The target is an HTH cro/C1-type domain-containing protein from Cytophagales, or possibly one domain of it, with the sequence: MPNHKNKDTEVTTPEAEKHILRQLSEPVSRVFIAMRKEKGYTSYESFAFDVDFPRAQYWRVETGRHNLTLRTLARLLAIHDVPVVQFLRHVIAEHEAMYPPSKMAGRPSKE

The starting design is a 91-residue minibinder: SSRVLLEVADLLEEEARNSPFFGYSYANAVLYRFIERLEASPDADSEEGRRVLEEAYELYRELSAKIRSSDGFSPEGVRRFIRELRERARA

Here is the predicted structure of the unmutated complex.
Amino acid sequence: MPNHKNKDTEVTTPEAEKHILRQLSEPVSRVFIAMRKEKGYTSYESFAFDVDFPRAQYWRVETGRHNLTLRTLARLLAIHDVPVVQFLRHVIAEHEAMYPPSKMAGRPSKE
Amino acid sequence: SSRVLLEVADLLEEEARNSPFFGYSYANAVLYRFIERLEASPDADSEEGRRVLEEAYELYRELSAKIRSSDGFSPEGVRRFIRELRERARA
């Protein structure tokens, strides 16, 4: 799939939007998985049931197949009782784990 | 050296007490902020400062490898890593 069309040199394209959306959604999903596991839930279904959240919607949250409204995000953070700033710090940490700074990249082991 | 290992162990333990959860990704982010402080230090260009930075970079890479493991979200894993740092500092 092309990132740019020959006639369109503008930055804003559906491909650019999709890439940014993934960078936003995937780290958020990882944080929700971590918060669920910290509460001792091995299954997303049991967590969603216990907090009265629709299972299909929650599955999309955890798999990165989501477009959360701020209202839904606020509901999930209220359920976890996590301060907004702490949540954002964890999202940054997951993003950095996925896209580490190049100066920290070590020579990988051959094994 | 044992000073860097203990300082990192103390830092990670303090952040673990103050966070609602504490996995390898967050521990690695905390360590990265520590490295940034070392790099900004007036002593960063000294022989000792460079050695300390290299030790911190190696610890960052060790934690990064654990993020990719099957236990990447484990607070127990980070607590074990902290204990290992303290053991290494005593050797």

The site centres on the target helix running from R89 to A97, flanked by A34, M35 and E38 on one side and P101, K103 and M104 on the other. The binder lays its second helix along this surface, supported by its third helix and by loop residues F21 and F73. None of the binders was made or assayed, and all structures and outcomes are computed. Each round mutates the best design so far, called the reference.

In the first round, the Y26S+Y32F variant's predicted engagement with the target fades sharply. In the binder's second helix, Y26 lies against target R89, H90 and A93, and Y32 against target P101, K103 and M104. The variant has no reliable pose, and the loss of one ring cannot be separated from the loss of the other's hydroxyl.

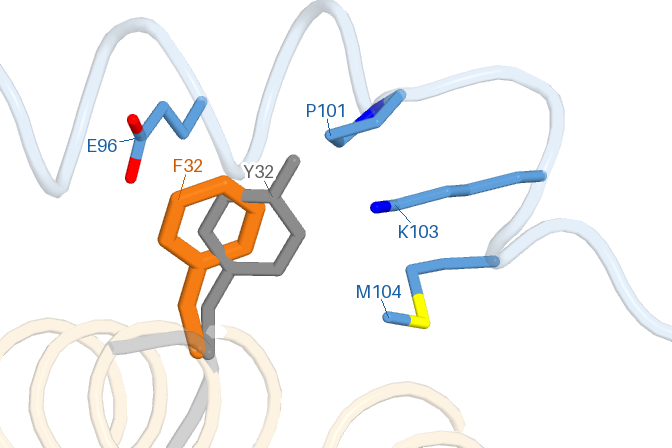
Y32F overlaid on the earlier pose near target E96, P101, K103 and M104, with the old side chain gray, the new one orange and target residues blue. Throughout, dashed lines are the polar contacts of just the one model drawn; some don't hold up in repeat predictions, and the text doesn't count them.

With Y60L, predicted binding comes out far weaker than for the reference. Y60, in the binder's third helix, rests on target M104, and with leucine no dependable complex emerges. Methionine sits well against aromatic rings, so hydrophobicity alone may be insufficient here.

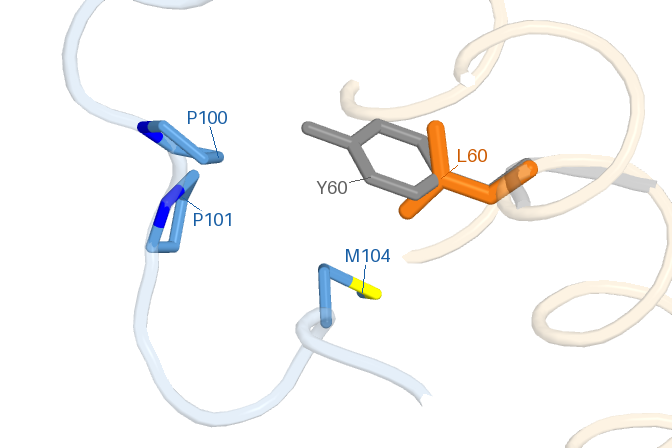
Y60L overlaid on the earlier pose near target P100, P101 and M104.

On the predictions, Y26F is a large gain for binding, and it becomes the reference. The ring keeps target R89 and H90 but leaves A93, while binder E58 meets target K110. Phenylalanine may preserve the packing without the cost of partly burying a hydroxyl, although the contacts do little to explain so large a change.

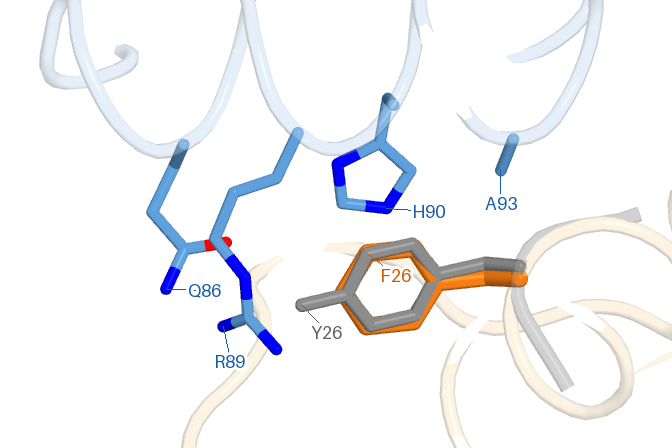
Y26F beside target Q86, R89, H90 and A93.

Variant F73H, modelled against the target, shows a loss in affinity. The binder's loop phenylalanine covers target A34 and E38, whereas histidine reaches only A34. Binder P20 gains target V82, but E58 loses target K110. In this setting, the smaller ring appears to surrender packing without a compensating polar bond.

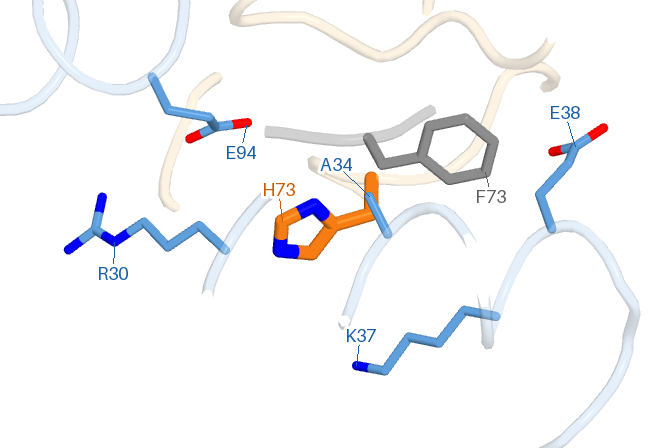
F73H beside target R30, A34, K37, E38 and E94.

Put simply, E15I+F21Y+S25A is predicted to make the binder hold the target far less tightly. The mutations remove a salt bridge from binder E15 to target R89 and a hydrogen bond from binder S25 to target E94. They also add a hydroxyl to a ring surrounded by target V31, M35, E38, V82 and H90. Any of these could explain why no credible pose remains.

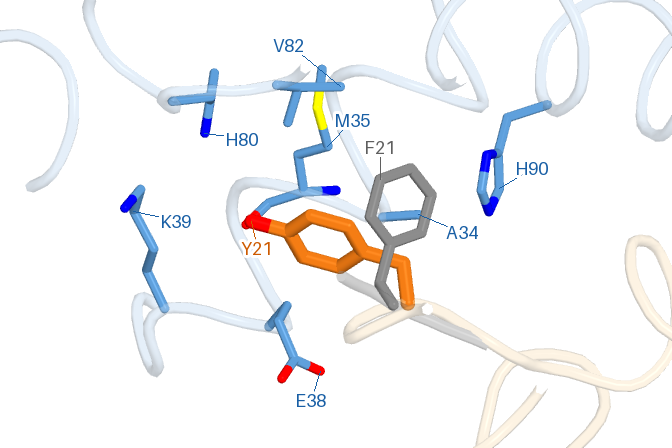
F21Y overlaid on the earlier pose near target M35, E38, V82 and H90.

The R33L+E39M+R68Y variant's predicted engagement falls steeply, leaving its placement uncertain. Binder R33 and E39 form salt bridges with target E96 and K103, respectively, while binder R68 has no stable partner. Replacing two complementary charges with nonpolar groups is a plausible cause, though neither change is isolated.

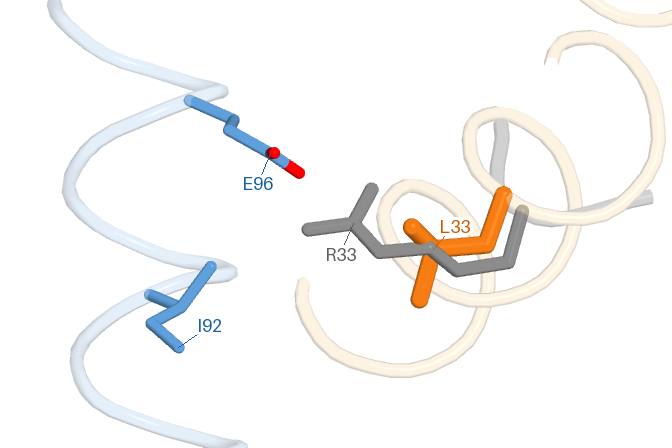
R33L overlaid on the earlier pose near target I92 and E96.

With F26L, computed binding is far weaker than for the reference. The packing against target R89 and H90 gives way to no well-defined pose. Arginine and histidine both offer flat groups to an aromatic ring, which a branched leucine probably matches poorly.

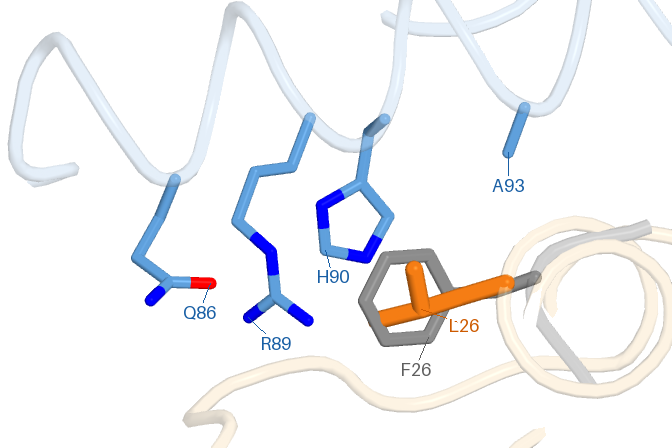
F26L beside target Q86, R89, H90 and A93.

Judged by the prediction, F26Q is a large loss for binding. Glutamine could offer hydrogen bonds to target R89 and H90, yet the binder finds no convincing position. A flexible amide seems no substitute for the ring.

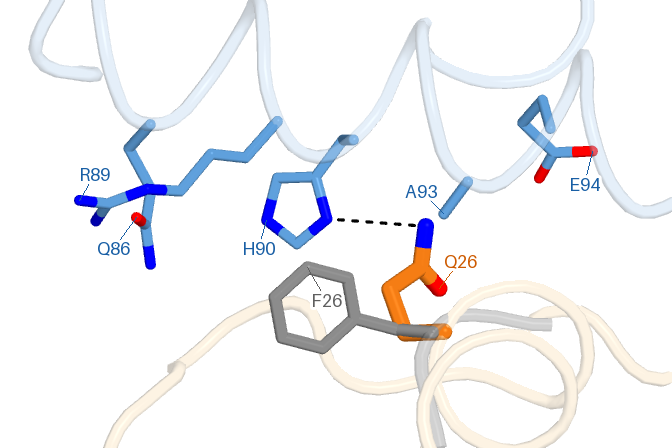
F26Q beside target R89, H90, A93 and E94.

Variant F73Q shows a computed drop in affinity. Glutamine only grazes target R30 and A34, where phenylalanine covers A34 and E38. Binder R68 also approaches target R30, a potentially repulsive pairing, and binder E58 loses target K110.

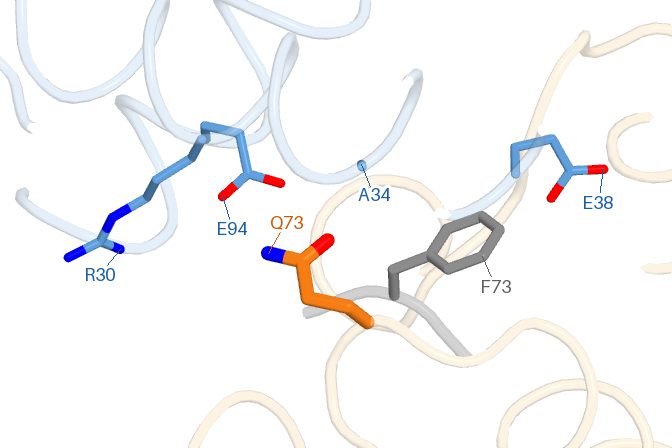
F73Q beside target R30, A34, E38 and E94.

In short, F73N is expected to leave the binder holding the target about as before, and the reference stands. Asparagine gives up target E38, keeps A34 and hydrogen bonds to E94. Elsewhere, binder S25 loses its own bond to target E94, E58 loses target K110, and P20 gains target V82. These exchanges appear to balance, so position 73 can tolerate a polar residue that finds a partner.

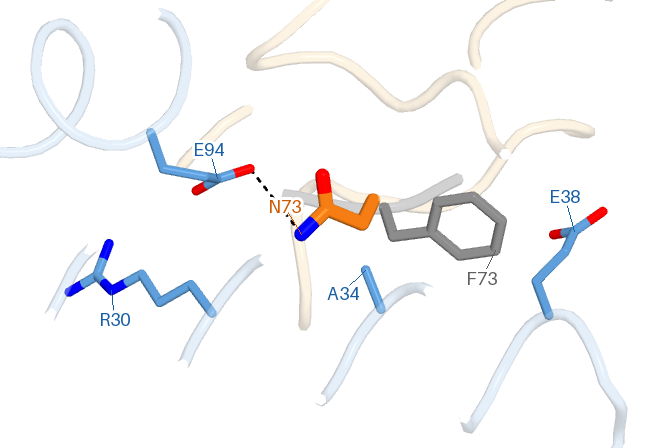
F73N beside target R30, A34, E38 and E94.

The Y60Q variant's predicted engagement weakens greatly. As with leucine, replacing the tyrosine on target M104 leaves no trustworthy pose. Since both a nonpolar and a polar replacement fare badly, the ring probably matters, whether for this contact or for the binder's own fold.

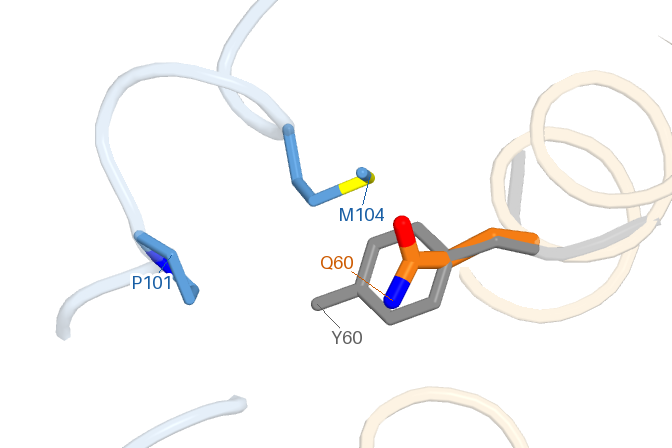
Y60Q overlaid on the earlier pose near target P101 and M104.

With F21L+N28Q+A29S, predicted binding comes out stronger, and all three mutations enter the reference. Binder L21 retains target M35, E38 and H90 but drops V31 and V82. Binder Q28 brushes target A97, where asparagine had no lasting contact, and S29 keeps alanine's packing on target A93 while adding a hydrogen bond to E96. Binder E58 loses target K110. The new bond is an attractive explanation, but this round cannot apportion credit.

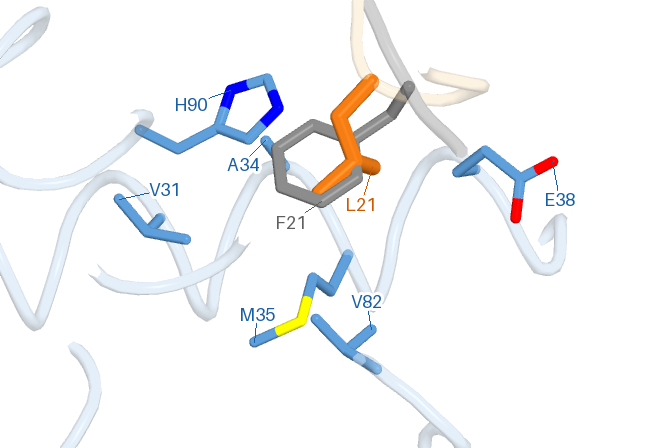
F21L beside target V31, M35, E38, V82 and H90.

By the prediction, the reversion L21F is essentially neutral for binding, so leucine stays. Phenylalanine adds contacts with target V31 and A34 and a backbone hydrogen bond to H90, to no evident benefit. The previous gain therefore probably comes from N28Q, A29S or both.

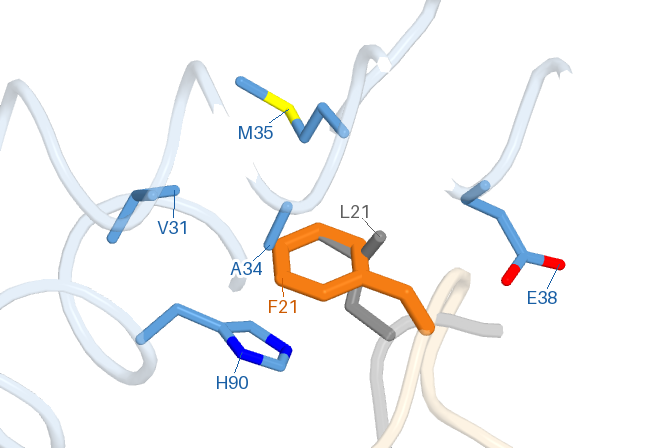
L21F beside target V31, A34, M35, E38 and H90.

Variant E15D+Y32Q+F73K shows a large loss in predicted affinity, with no settled pose. The mutations shorten the acid paired with target R89, remove the ring on target P101, K103 and M104, and place a positive charge near target K37. Their effects cannot be disentangled.

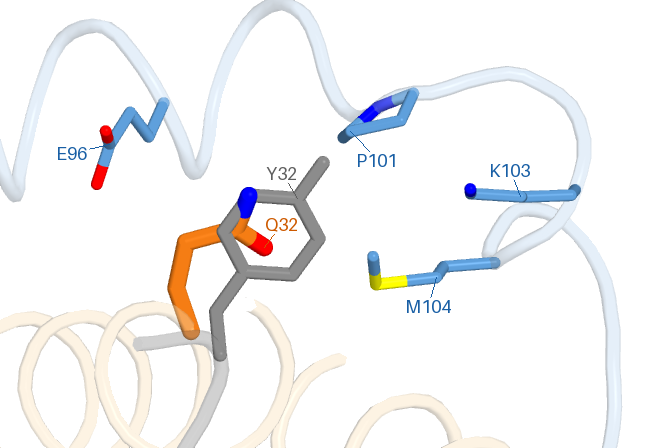
Y32Q beside target E96, P101, K103 and M104.

Put simply, L21A+E39V+D71L is expected to loosen the binder's hold greatly. Alanine trims the side chain resting on target M35, E38 and H90, while the other mutations remove the acids paired with target K103 and K37, respectively. The variant cannot be placed reliably, and each change may contribute.

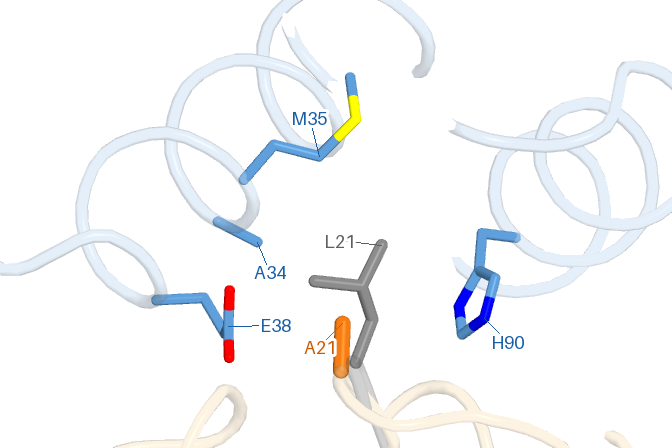
L21A overlaid on the earlier pose near target A34, M35, E38 and H90.

The F26T variant's modelled engagement declines sharply. Threonine hydrogen bonds to target H90 but gives up the packing on R89, H90 and A93 that phenylalanine has in this reference. As with leucine and glutamine, the aromatic surface appears hard to replace.

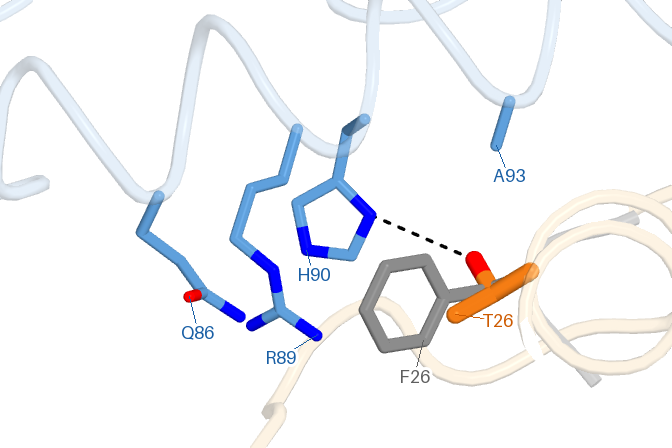
F26T beside target Q86, R89, H90 and A93.

With E39V alone, predicted binding comes out far weaker than for the reference. The salt bridge to target K103 disappears, and valine finds no stable partner. Binder F26 also slips off target A93, although Y57 gains target R107. The charge pair thus seems important, and its removal could account for much of the loss in both earlier combinations that mutate E39.

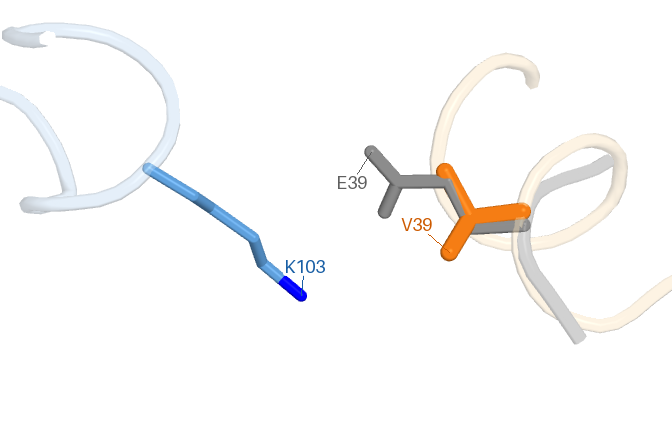
E39V beside target K103.

On the predictions, F73H+S74D is a gain for binding, and it becomes the reference. Histidine keeps phenylalanine's packing on target A34, K37 and E38 and adds a hydrogen bond to E38, while binder position 74 has no lasting target contact before or after. The binder's other loop shifts: F22 gains target A34 and M35, L21 leaves target M35 and E38, and S19 moves its hydrogen bond from target H90 to Q86. Because F73H alone lowers predicted binding in an earlier reference, the gain may depend on D74, the intervening mutations or both.

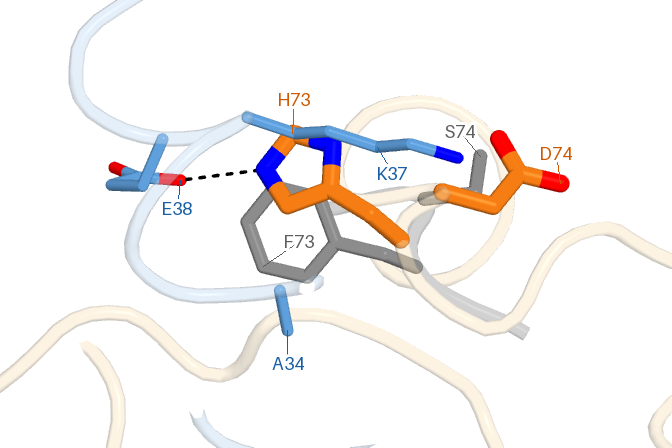
F73H+S74D beside target A34, K37 and E38.

The best design overall carries F21L+Y26F+N28Q+A29S+F73H+S74D and is predicted, with a confidently modelled interface, to bind far better than the starting design: SSRVLLEVADLLEEEARNSPLFGYSFAQSVLYRFIERLEASPDADSEEGRRVLEEAYELYRELSAKIRSSDGHDPEGVRRFIRELRERARA

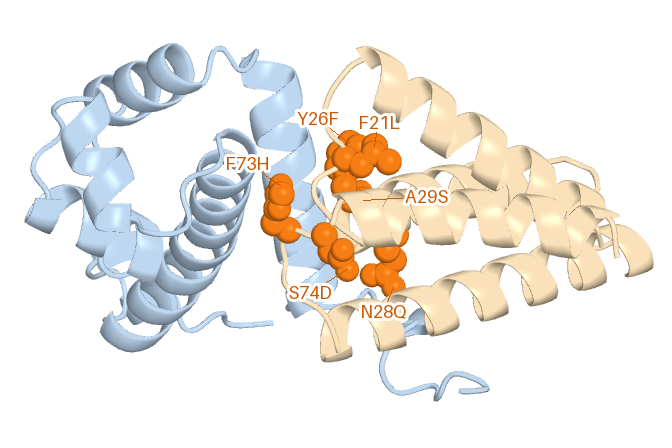
The final complex, with the target pale blue, the binder pale orange and side chains that differ from the start as orange spheres.

For this target, the predictions favor phenylalanine at binder position 26, against target R89, H90 and A93, tyrosine at 60, against target M104, and glutamate at 39, opposite target K103. Single mutations that remove these rings or this charge are all strongly disfavored. Binder Y32 on target P101, K103 and M104 also appears worth keeping, as do the salt bridges from binder E15, R33 and D71 to target R89, E96 and K37, respectively, although these are varied only in combination.

The binder's loops allow more choice. Position 21 accepts leucine or phenylalanine, with neighbouring F22 covering target A34, M35, E38 and H90 in the final design. Position 73 suits phenylalanine or a polar side chain that hydrogen bonds to a target glutamate, as histidine does alongside D74, while polar replacements without such a partner are disfavored. Along the central target helix, the predictions favor binder Q28 and S29 as a pair, with the serine adding a hydrogen bond to target E96 at no cost to packing.